# Mutations in a nanobody designed against an Opitutae HTH iclR-type domain-containing protein

Target, an HTH iclR-type domain-containing protein from Opitutae (possibly a single domain of it): MEIKCSSDRVEASAPALERGLRLLQLLEGHSSMSLDQISRQLETPKASTLRLLATLEQMGIVRKIPEKRYQALFRLQPLQSPIERFRDSLKARMTMLVASTDCTVEWYEPTCDGMQLIHQTNPETELCVQARPGFLRDWHTELEAVICVGHAFASQAPPLKKSQHYTANGILCPIDREEIQKRIRHAKSQQTAYDLPFNSNGVRRFAAAAFDPDDLSFLGVLAVAEVYHFSRANEPEFIIQSLTQTLKQ

Starting nanobody (VHH): QVQLQESGGGLVQAGGSLRLSCTASGRTDRIRYMGWFRQAPGKDREFVAAILPEDGLTDNAGSVKGRFTISRDNAKNTVYLQMNSLKPEDTAVYYCAAKLRPRSFYEPPRFYWGQGTQVTVSS

Predicted starting complex, target first:
Amino acid sequence: MEIKCSSDRVEASAPALERGLRLLQLLEGHSSMSLDQISRQLETPKASTLRLLATLEQMGIVRKIPEKRYQALFRLQPLQSPIERFRDSLKARMTMLVASTDCTVEWYEPTCDGMQLIHQTNPETELCVQARPGFLRDWHTELEAVICVGHAFASQAPPLKKSQHYTANGILCPIDREEIQKRIRHAKSQQTAYDLPFNSNGVRRFAAAAFDPDDLSFLGVLAVAEVYHFSRANEPEFIIQSLTQTLKQ
Amino acid sequence: QVQLQESGGGLVQAGGSLRLSCTASGRTDRIRYMGWFRQAPGKDREFVAAILPEDGLTDNAGSVKGRFTISRDNAKNTVYLQMNSLKPEDTAVYYCAAKLRPRSFYEPPRFYWGQGTQVTVSS
């Protein structure tokens, strides 16, 4: 946790509480500090500072050590955010999904510029789809599965008037406006989309929207990325069902 | 090749318990994934639970969460499905499934299936 004060100091409703928390933050940065040092840096009289220290010592949060010095026994840390908890809960499920599909599994979150890859779990085969975390699928270049679901649900997605798709013949072609809207509406109704037959790099990607189980807000997209090969393609419905099952847990 | 043998099915009253077993033989050293699926009359086969034997990671369908537990005994190449608080809607044929690590990308993906064991839950 980072306590921030503006340059125009606003007096807290409970100034002693604010000073106590700042005292803990101050002590975290030092192995120990004397009363005089603490008083000077908090800009708080020694008597008040001593009362704060006495309270914190009584609570077992600070201890007094030799030579009239004080040491914090605790630090302030932010609680894990809901999205961080969700990401952690998803990692094991992504491993399960890789094991059942033999395909790369990807987790994307929306940004102003597109859908960003946060986590990826790879199959053990020598040939698999691979990108590094932080890779960005921008909103405009190609209406592939992840971006289609992103446009259906992400508030960050801008209006989409032009896009492209990769044809079965390996040609990148414009998609007309009516077809773009049709694909986005379909993804919105199904909460899923997948490439037919593949996107611009020979990958057939399957995507499903994930929502917060408590408030139902859109969190991101879970995807299965299949290297397309005529001799080992999975059934699309199997992959979509596997994605949906993974997200319902 | 892997062969799967289920056992432990039967008739049980609602609220009761059963434990299913699935023993693997053959190329068991390559098993990556083992799981249970079920199929009620007139319905599609549906996922119930899975385990990754090496990792111990498990997964359950929402409809059985809190009631069914999948576990493993790697020395016996066996996985178990402990089914508690059984309901009439749990009545189905239960199939064990396994998936092997492919030796290469070009090895076709394949689930291996047992023959199934009947579970009947009477009201």

The site combines a helical surface of the target (Ala92, Thr95, Met96, Ala99, Ser100, Phe238 and Gln245) with neighbouring loops (Asp102, Glu124 to Leu127, His229 and Arg232) and the strand residue Val227. The nanobody's CDR1 and CDR2 face the helical part, while CDR3 extends from it across the loops. Residues are numbered sequentially along each chain, without an antibody numbering scheme.

Every structure and outcome here is computed, and none rests on a binding measurement. Each mutant is made from, and compared with, the best design so far, called the reference.

## 1. T58M+K99W+F105D

With T58M in CDR2 and K99W+F105D in CDR3, predicted binding is far weaker. The mutant cannot be placed reliably on the target. In the reference, binder Thr58 only grazes target Met96, but binder Lys99 forms a salt bridge with target Asp102 and a hydrogen bond to the backbone of Ser100. Binder Phe105 lies against target Leu127, Val227, His229 and Arg232, and its backbone hydrogen-bonds to Glu126 and Arg232. Losing the charge and the ring could both be costly, but their effects cannot be separated here.

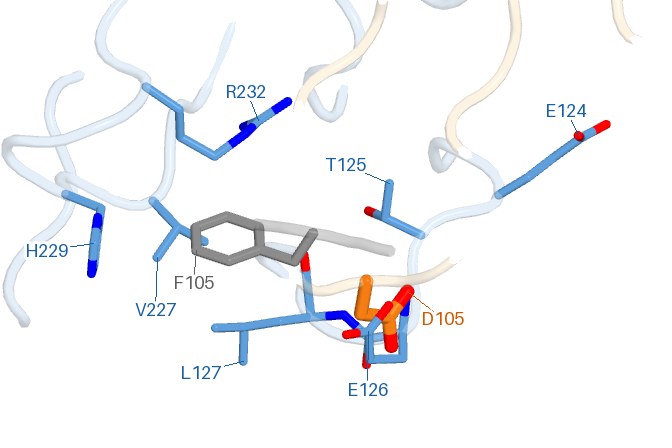
F105D, overlaid on the reference pose near target Glu126, Leu127, Val227, His229 and Arg232, with the old side chain gray, the new one orange and target residues blue. In every panel, a dashed line is a polar contact in that particular model; the description keeps to bonds found in a majority of the models.

## 2. F105Y

F105Y draws level with the reference in the prediction and is not adopted. Tyrosine keeps the backbone hydrogen bonds and the packing against target Leu127, Val227 and His229. It gains a hydrogen bond to the Val227 backbone but gives up packing against Arg232. The site appears to accept a hydroxyl on the ring without rewarding it.

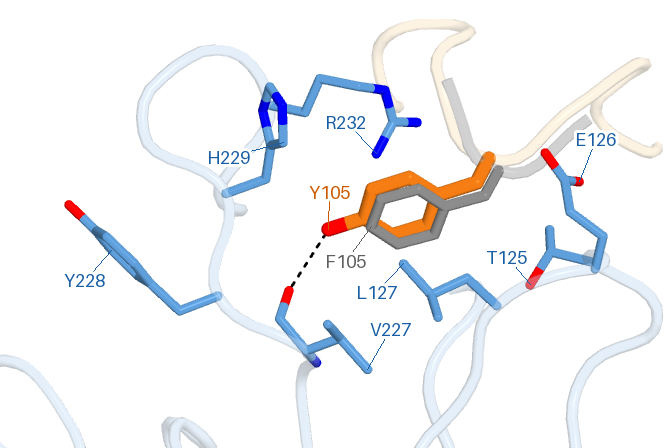
F105Y beside target Leu127, Val227, His229 and Arg232.

## 3. R32H

The CDR1 mutation R32H underperforms in silico. Like the arginine, histidine rests against target Ala99, and it adds a hydrogen bond to target Asp102. Elsewhere, binder Tyr106 loses contact with target His229. Removing a positive charge near the target's acidic Asp102 and Glu124 may outweigh the new bond, although the contacts do not establish this.

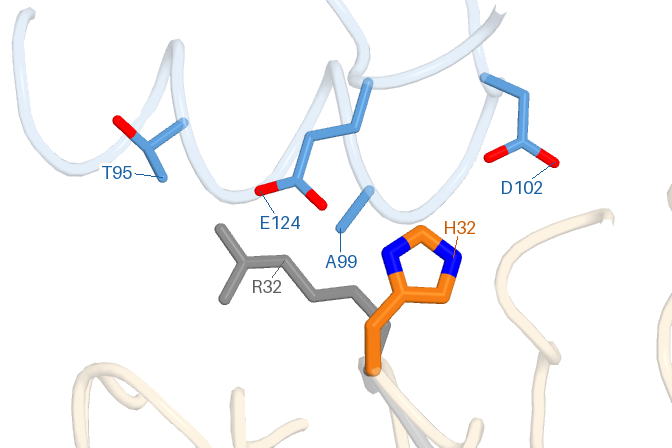
R32H with target Ala99, Asp102 and Glu124.

## 4. F105L

F105L comes out behind in the prediction. Leucine retains contact only with target Leu127. The backbone hydrogen bonds at this position disappear, and neighbouring binder Tyr106 leaves target His229. Hydrophobicity alone seems insufficient: a broad, flat ring probably spans this surface and steadies the loop better than a branched chain does.

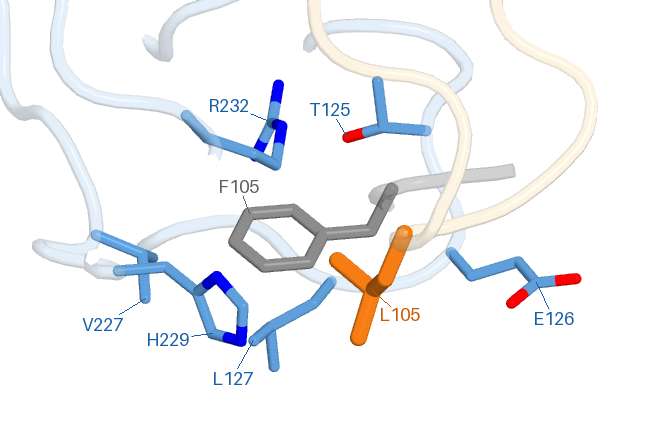
F105L near target Leu127, Val227, His229 and Arg232.

## 5. L57I

Predicted binding is stronger with L57I, and this CDR2 mutant becomes the reference. Isoleucine contacts the same target residues as leucine, Ala92 and Thr95, while binder Ala50 now packs against target Met96. Moving the branch closer to the backbone may let CDR2 settle more snugly on the helix.

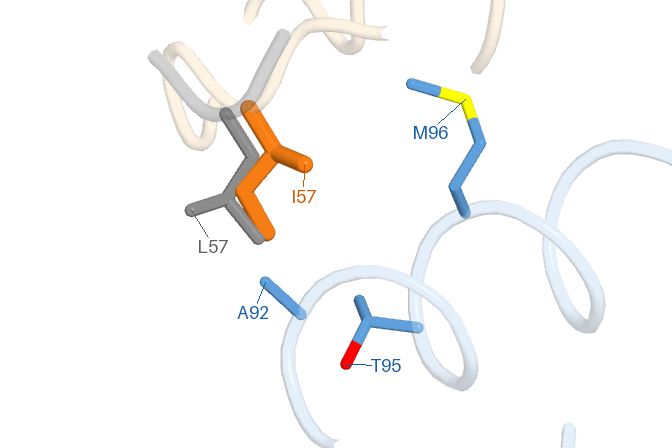
L57I facing target Ala92, Thr95 and Met96.

## 6. D59G

D59G outperforms the reference in silico and is carried forward alongside L57I. In the starting design, this CDR2 aspartate hydrogen-bonds to target Gln249, but after L57I it merely brushes Met96, Gln245 and Gln249. Glycine makes little contact itself. Binder Phe111 gains packing against target Ser100, while binder Asn60 loses a backbone hydrogen bond to target Gln245. A poorly paired carboxylate is costly to shield from water, so its removal may help, as may the extra room.

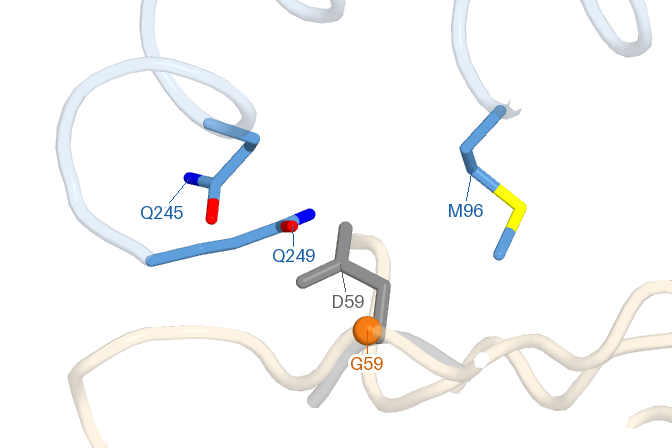
D59G near target Met96, Gln245 and Gln249.

## 7. E107K

The CDR3 charge reversal E107K leaves predicted binding essentially unchanged and is set aside. The glutamate only skims target Arg232, and the lysine finds no lasting partner. Binder Pro109 shifts from target Arg232 to Asp102, which binder Pro102 leaves, and binder Tyr33 picks up target Ala99. Side-chain charge seems to matter little at this peripheral position.

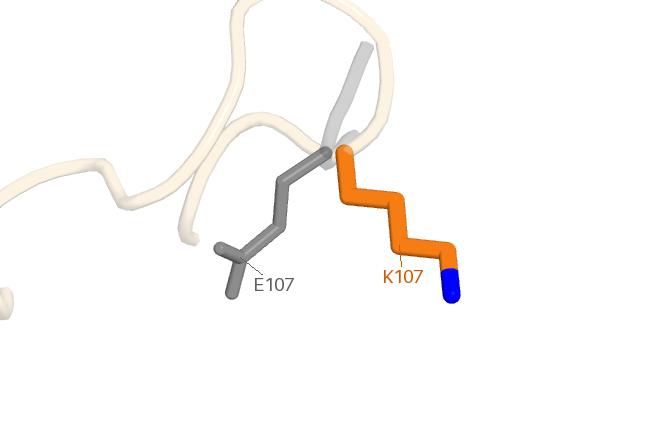
E107K, with no target residue near enough to be drawn.

## 8. F105Y

On the L57I+D59G background, F105Y again ties in silico, so phenylalanine stays. Tyrosine preserves all of the ring's contacts, adds packing against target Thr125 and hydrogen-bonds to the Val227 backbone. Binder Tyr33 also reaches target Ala99. These additions bring no evident gain, which suggests that the shared aromatic ring supplies most of the benefit.

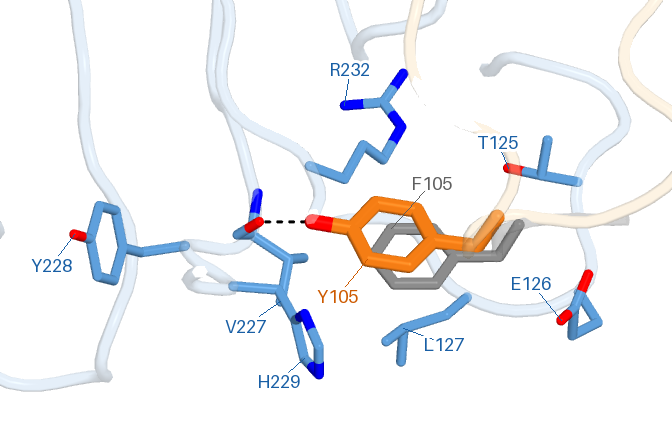
F105Y among target Thr125, Leu127, Val227, His229 and Arg232.

## 9. F105V

With F105V, predicted binding is weaker. Valine makes only glancing contact with target Glu126, and the packing and backbone hydrogen bonds of phenylalanine are gone. Binder Pro109 also loses target Arg232, though binder Tyr33 gains target Ala99. Valine is probably too short to cover the surface between target Leu127 and His229.

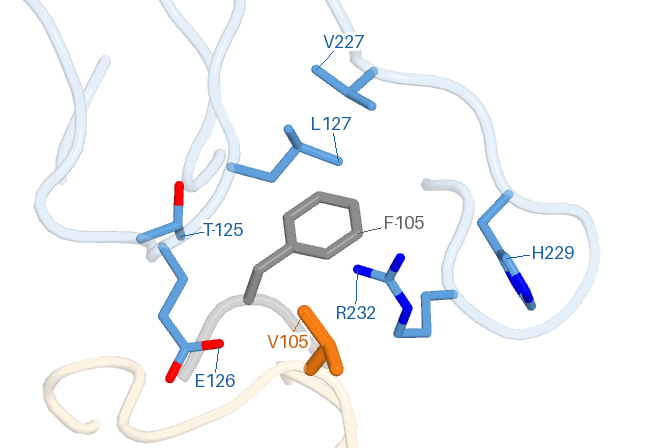
F105V with target Glu126, Leu127, His229 and Arg232.

## 10. I51H

I51H, in CDR2, comes out even in the prediction and is not kept. Both side chains lie at the margin of target Met96. Binder Tyr33 and Phe47 gain contact with target Ala99 and Gln249, respectively, while binder Glu54 approaches the like-charged target Glu124. These shifts may cancel, and position 51 seems to contribute little directly.

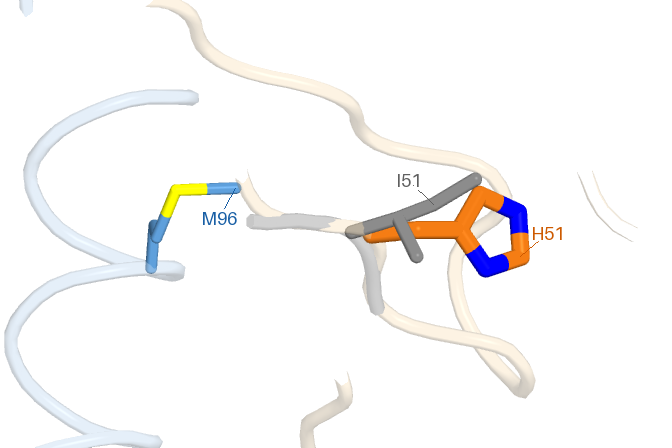
I51H next to target Met96.

## 11. L52Y

L52Y, also in CDR2, falls far behind in the prediction. No dependable binding pose emerges. In the reference, the leucine sits against target Thr95, Met96 and Ala99, a largely nonpolar stretch of helix well suited to an aliphatic side chain. The longer, rigid tyrosine probably cannot fit there without pushing the nanobody away.

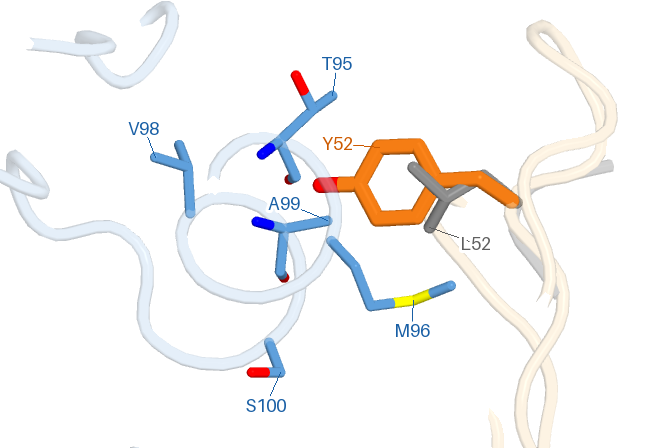
L52Y, overlaid on the reference pose beside target Thr95, Met96 and Ala99.

## 12. F105L

F105L underperforms in silico on the L57I+D59G background, as it does in the starting design. Leucine keeps a backbone hydrogen bond to target Arg232 but none of the ring's packing. Binder Pro102 loses target Asp102, while binder Tyr33 gains target Ala99. The changes in CDR2 apparently do not relieve the need for a ring in CDR3.

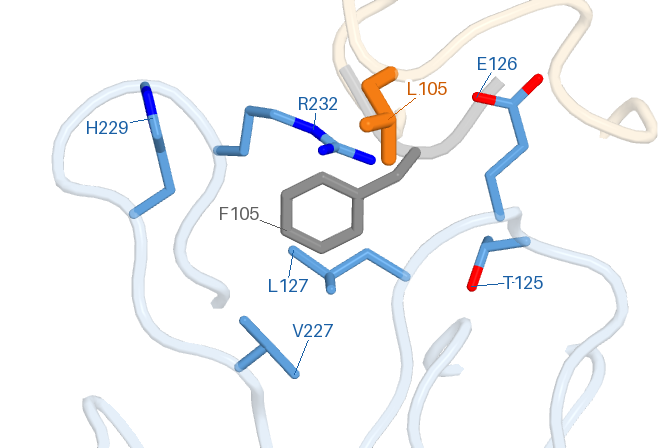
F105L alongside target Leu127, Val227, His229 and Arg232.

## 13. F105D

F105D on its own gives weaker predicted binding. Aspartate touches target Glu126 and Leu127, hydrogen-bonds to their backbones and keeps its own backbone bond to Arg232. However, it abandons Val227 and His229 and brings a negative charge close to Glu126. Binder Pro102 loses target Asp102 and Thr125, while binder Tyr33 again gains target Ala99.

Repulsion may contribute, but leucine and valine also trail, so loss of the ring is the likelier common cause. The larger drop in mutant 1 may involve its other mutations, although the backgrounds differ.

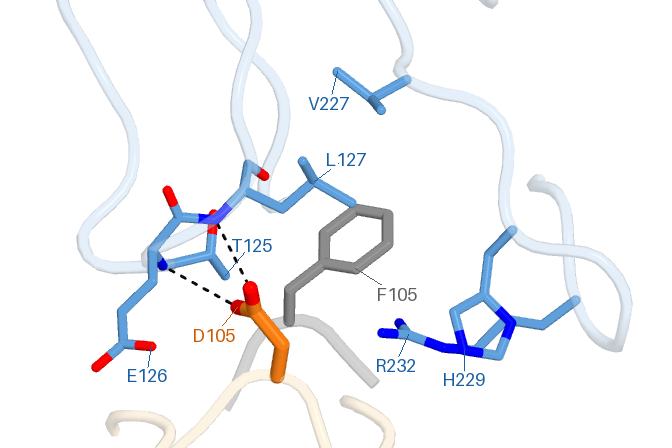
F105D near target Glu126, Leu127 and Arg232.

## 14. A50M+D55N+Y106K

Combining A50M+D55N in CDR2 with Y106K in CDR3 makes predicted binding much weaker. The model yields no trustworthy complex. In the reference, binder Ala50 packs against target Met96, binder Asp55 grazes target Thr95, and binder Tyr106 rests on target His229. Methionine could crowd the helix, and lysine removes an aromatic contact near the target's positive Arg232, but no single mutation can be blamed.

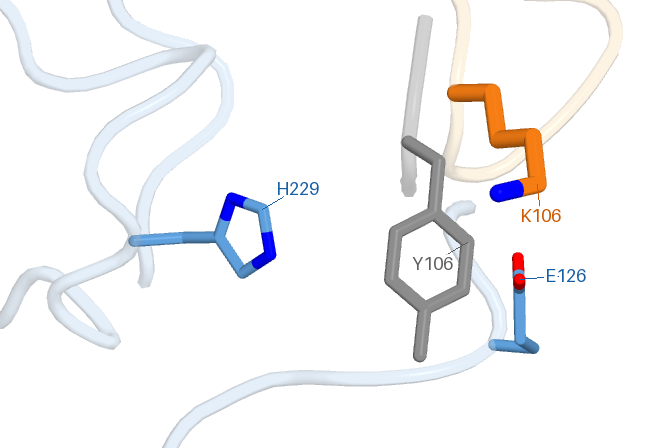
Y106K, overlaid on the reference pose near target Glu126 and His229.

## 15. D55E+P102T+P109N

D55E in CDR2, together with P102T+P109N in CDR3, comes out ahead in the prediction. All three pass into the reference. Binder Glu55, like the aspartate, scarcely meets target Thr95. Binder Thr102 exchanges proline's packing against target Asp102 and Thr125 for a hydrogen bond to Asp102. Binder Asn109 keeps the packing against target Arg232 and adds hydrogen bonds to the backbones of Thr101 and Arg232.

Elsewhere, binder Glu107 gains a backbone hydrogen bond to target Arg232, binder Tyr33 contacts target Ala99, and binder Lys99 loses its salt bridge with target Asp102. Proline cannot donate hydrogen bonds, so small polar residues plausibly suit this polar surface better. None of the mutations is tested alone, and the gain belongs to the set.

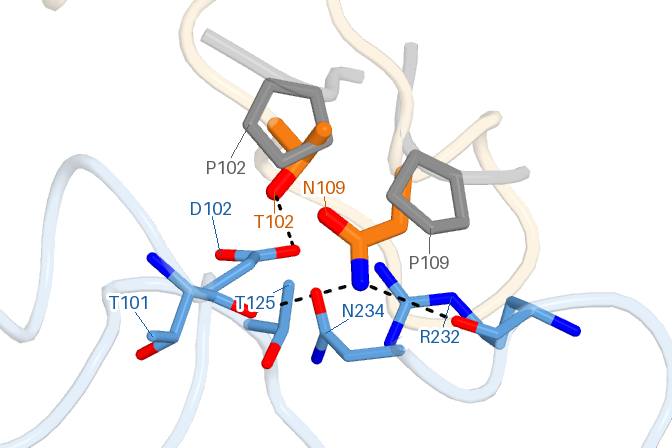
P102T and P109N with target Thr101, Asp102, Thr125 and Arg232.

## 16. R32V+G59Y+E107D

R32V+G59Y+E107D, with one mutation in each CDR, underperforms by a wide margin in silico. Its position on the target is unresolved. In the reference, binder Arg32 contacts target Ala99, binder Gly59 lightly touches target Met96 and Gln249, and the backbone of binder Glu107 bonds to target Arg232. Tyrosine may overfill the space at position 59, and valine removes the same charge as R32H, but the individual effects are unknown.

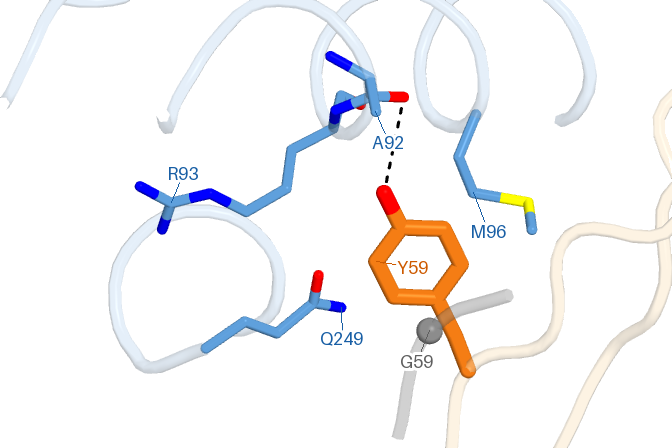
G59Y with target Ala92, Arg93, Met96 and Gln249.

## Final design

The best design overall is mutant 15, which carries D55E+L57I+D59G+P102T+P109N. Its interface is modelled with confidence, and its predicted binding is far stronger than that of the starting nanobody.

Final sequence: QVQLQESGGGLVQAGGSLRLSCTASGRTDRIRYMGWFRQAPGKDREFVAAILPEEGITGNAGSVKGRFTISRDNAKNTVYLQMNSLKPEDTAVYYCAAKLRTRSFYEPNRFYWGQGTQVTVSS

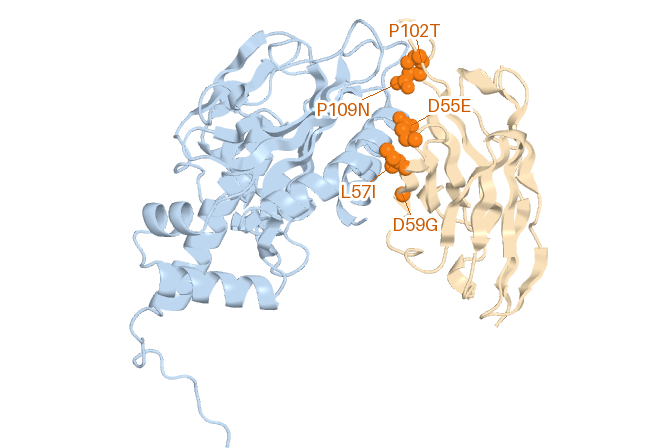
The final complex, with the target pale blue, the nanobody pale orange and the side chains that differ from the start as orange spheres.

## What the predictions favor

Against the target helix from Ala92 to Ser100, the predictions favor compact nonpolar residues in CDR2: Leu52 and Ile57, accompanied by Ala50, with glycine preferred to aspartate at 59. Arginine is preferred to histidine at binder position 32. Binder Tyr33, Phe47, Lys99 and Phe111 also line the helical surface, and binder Arg101 pairs with target Glu124, though none of these is varied alone.

In CDR3, the clearest preference is for phenylalanine or tyrosine at 105, covering target Leu127, Val227 and His229. The hydrogen-bonding residues Thr102 and Asn109, which engage target Thr101, Asp102 and Arg232, are favored as a set with Glu55. Binder positions 51 and 107 each tolerate the substitution tested singly.

The predictions disfavor aliphatic or acidic residues at 105 and a bulky ring at 52. Large side chains at 50 and 59 also warrant caution, although that evidence comes only from combined mutations.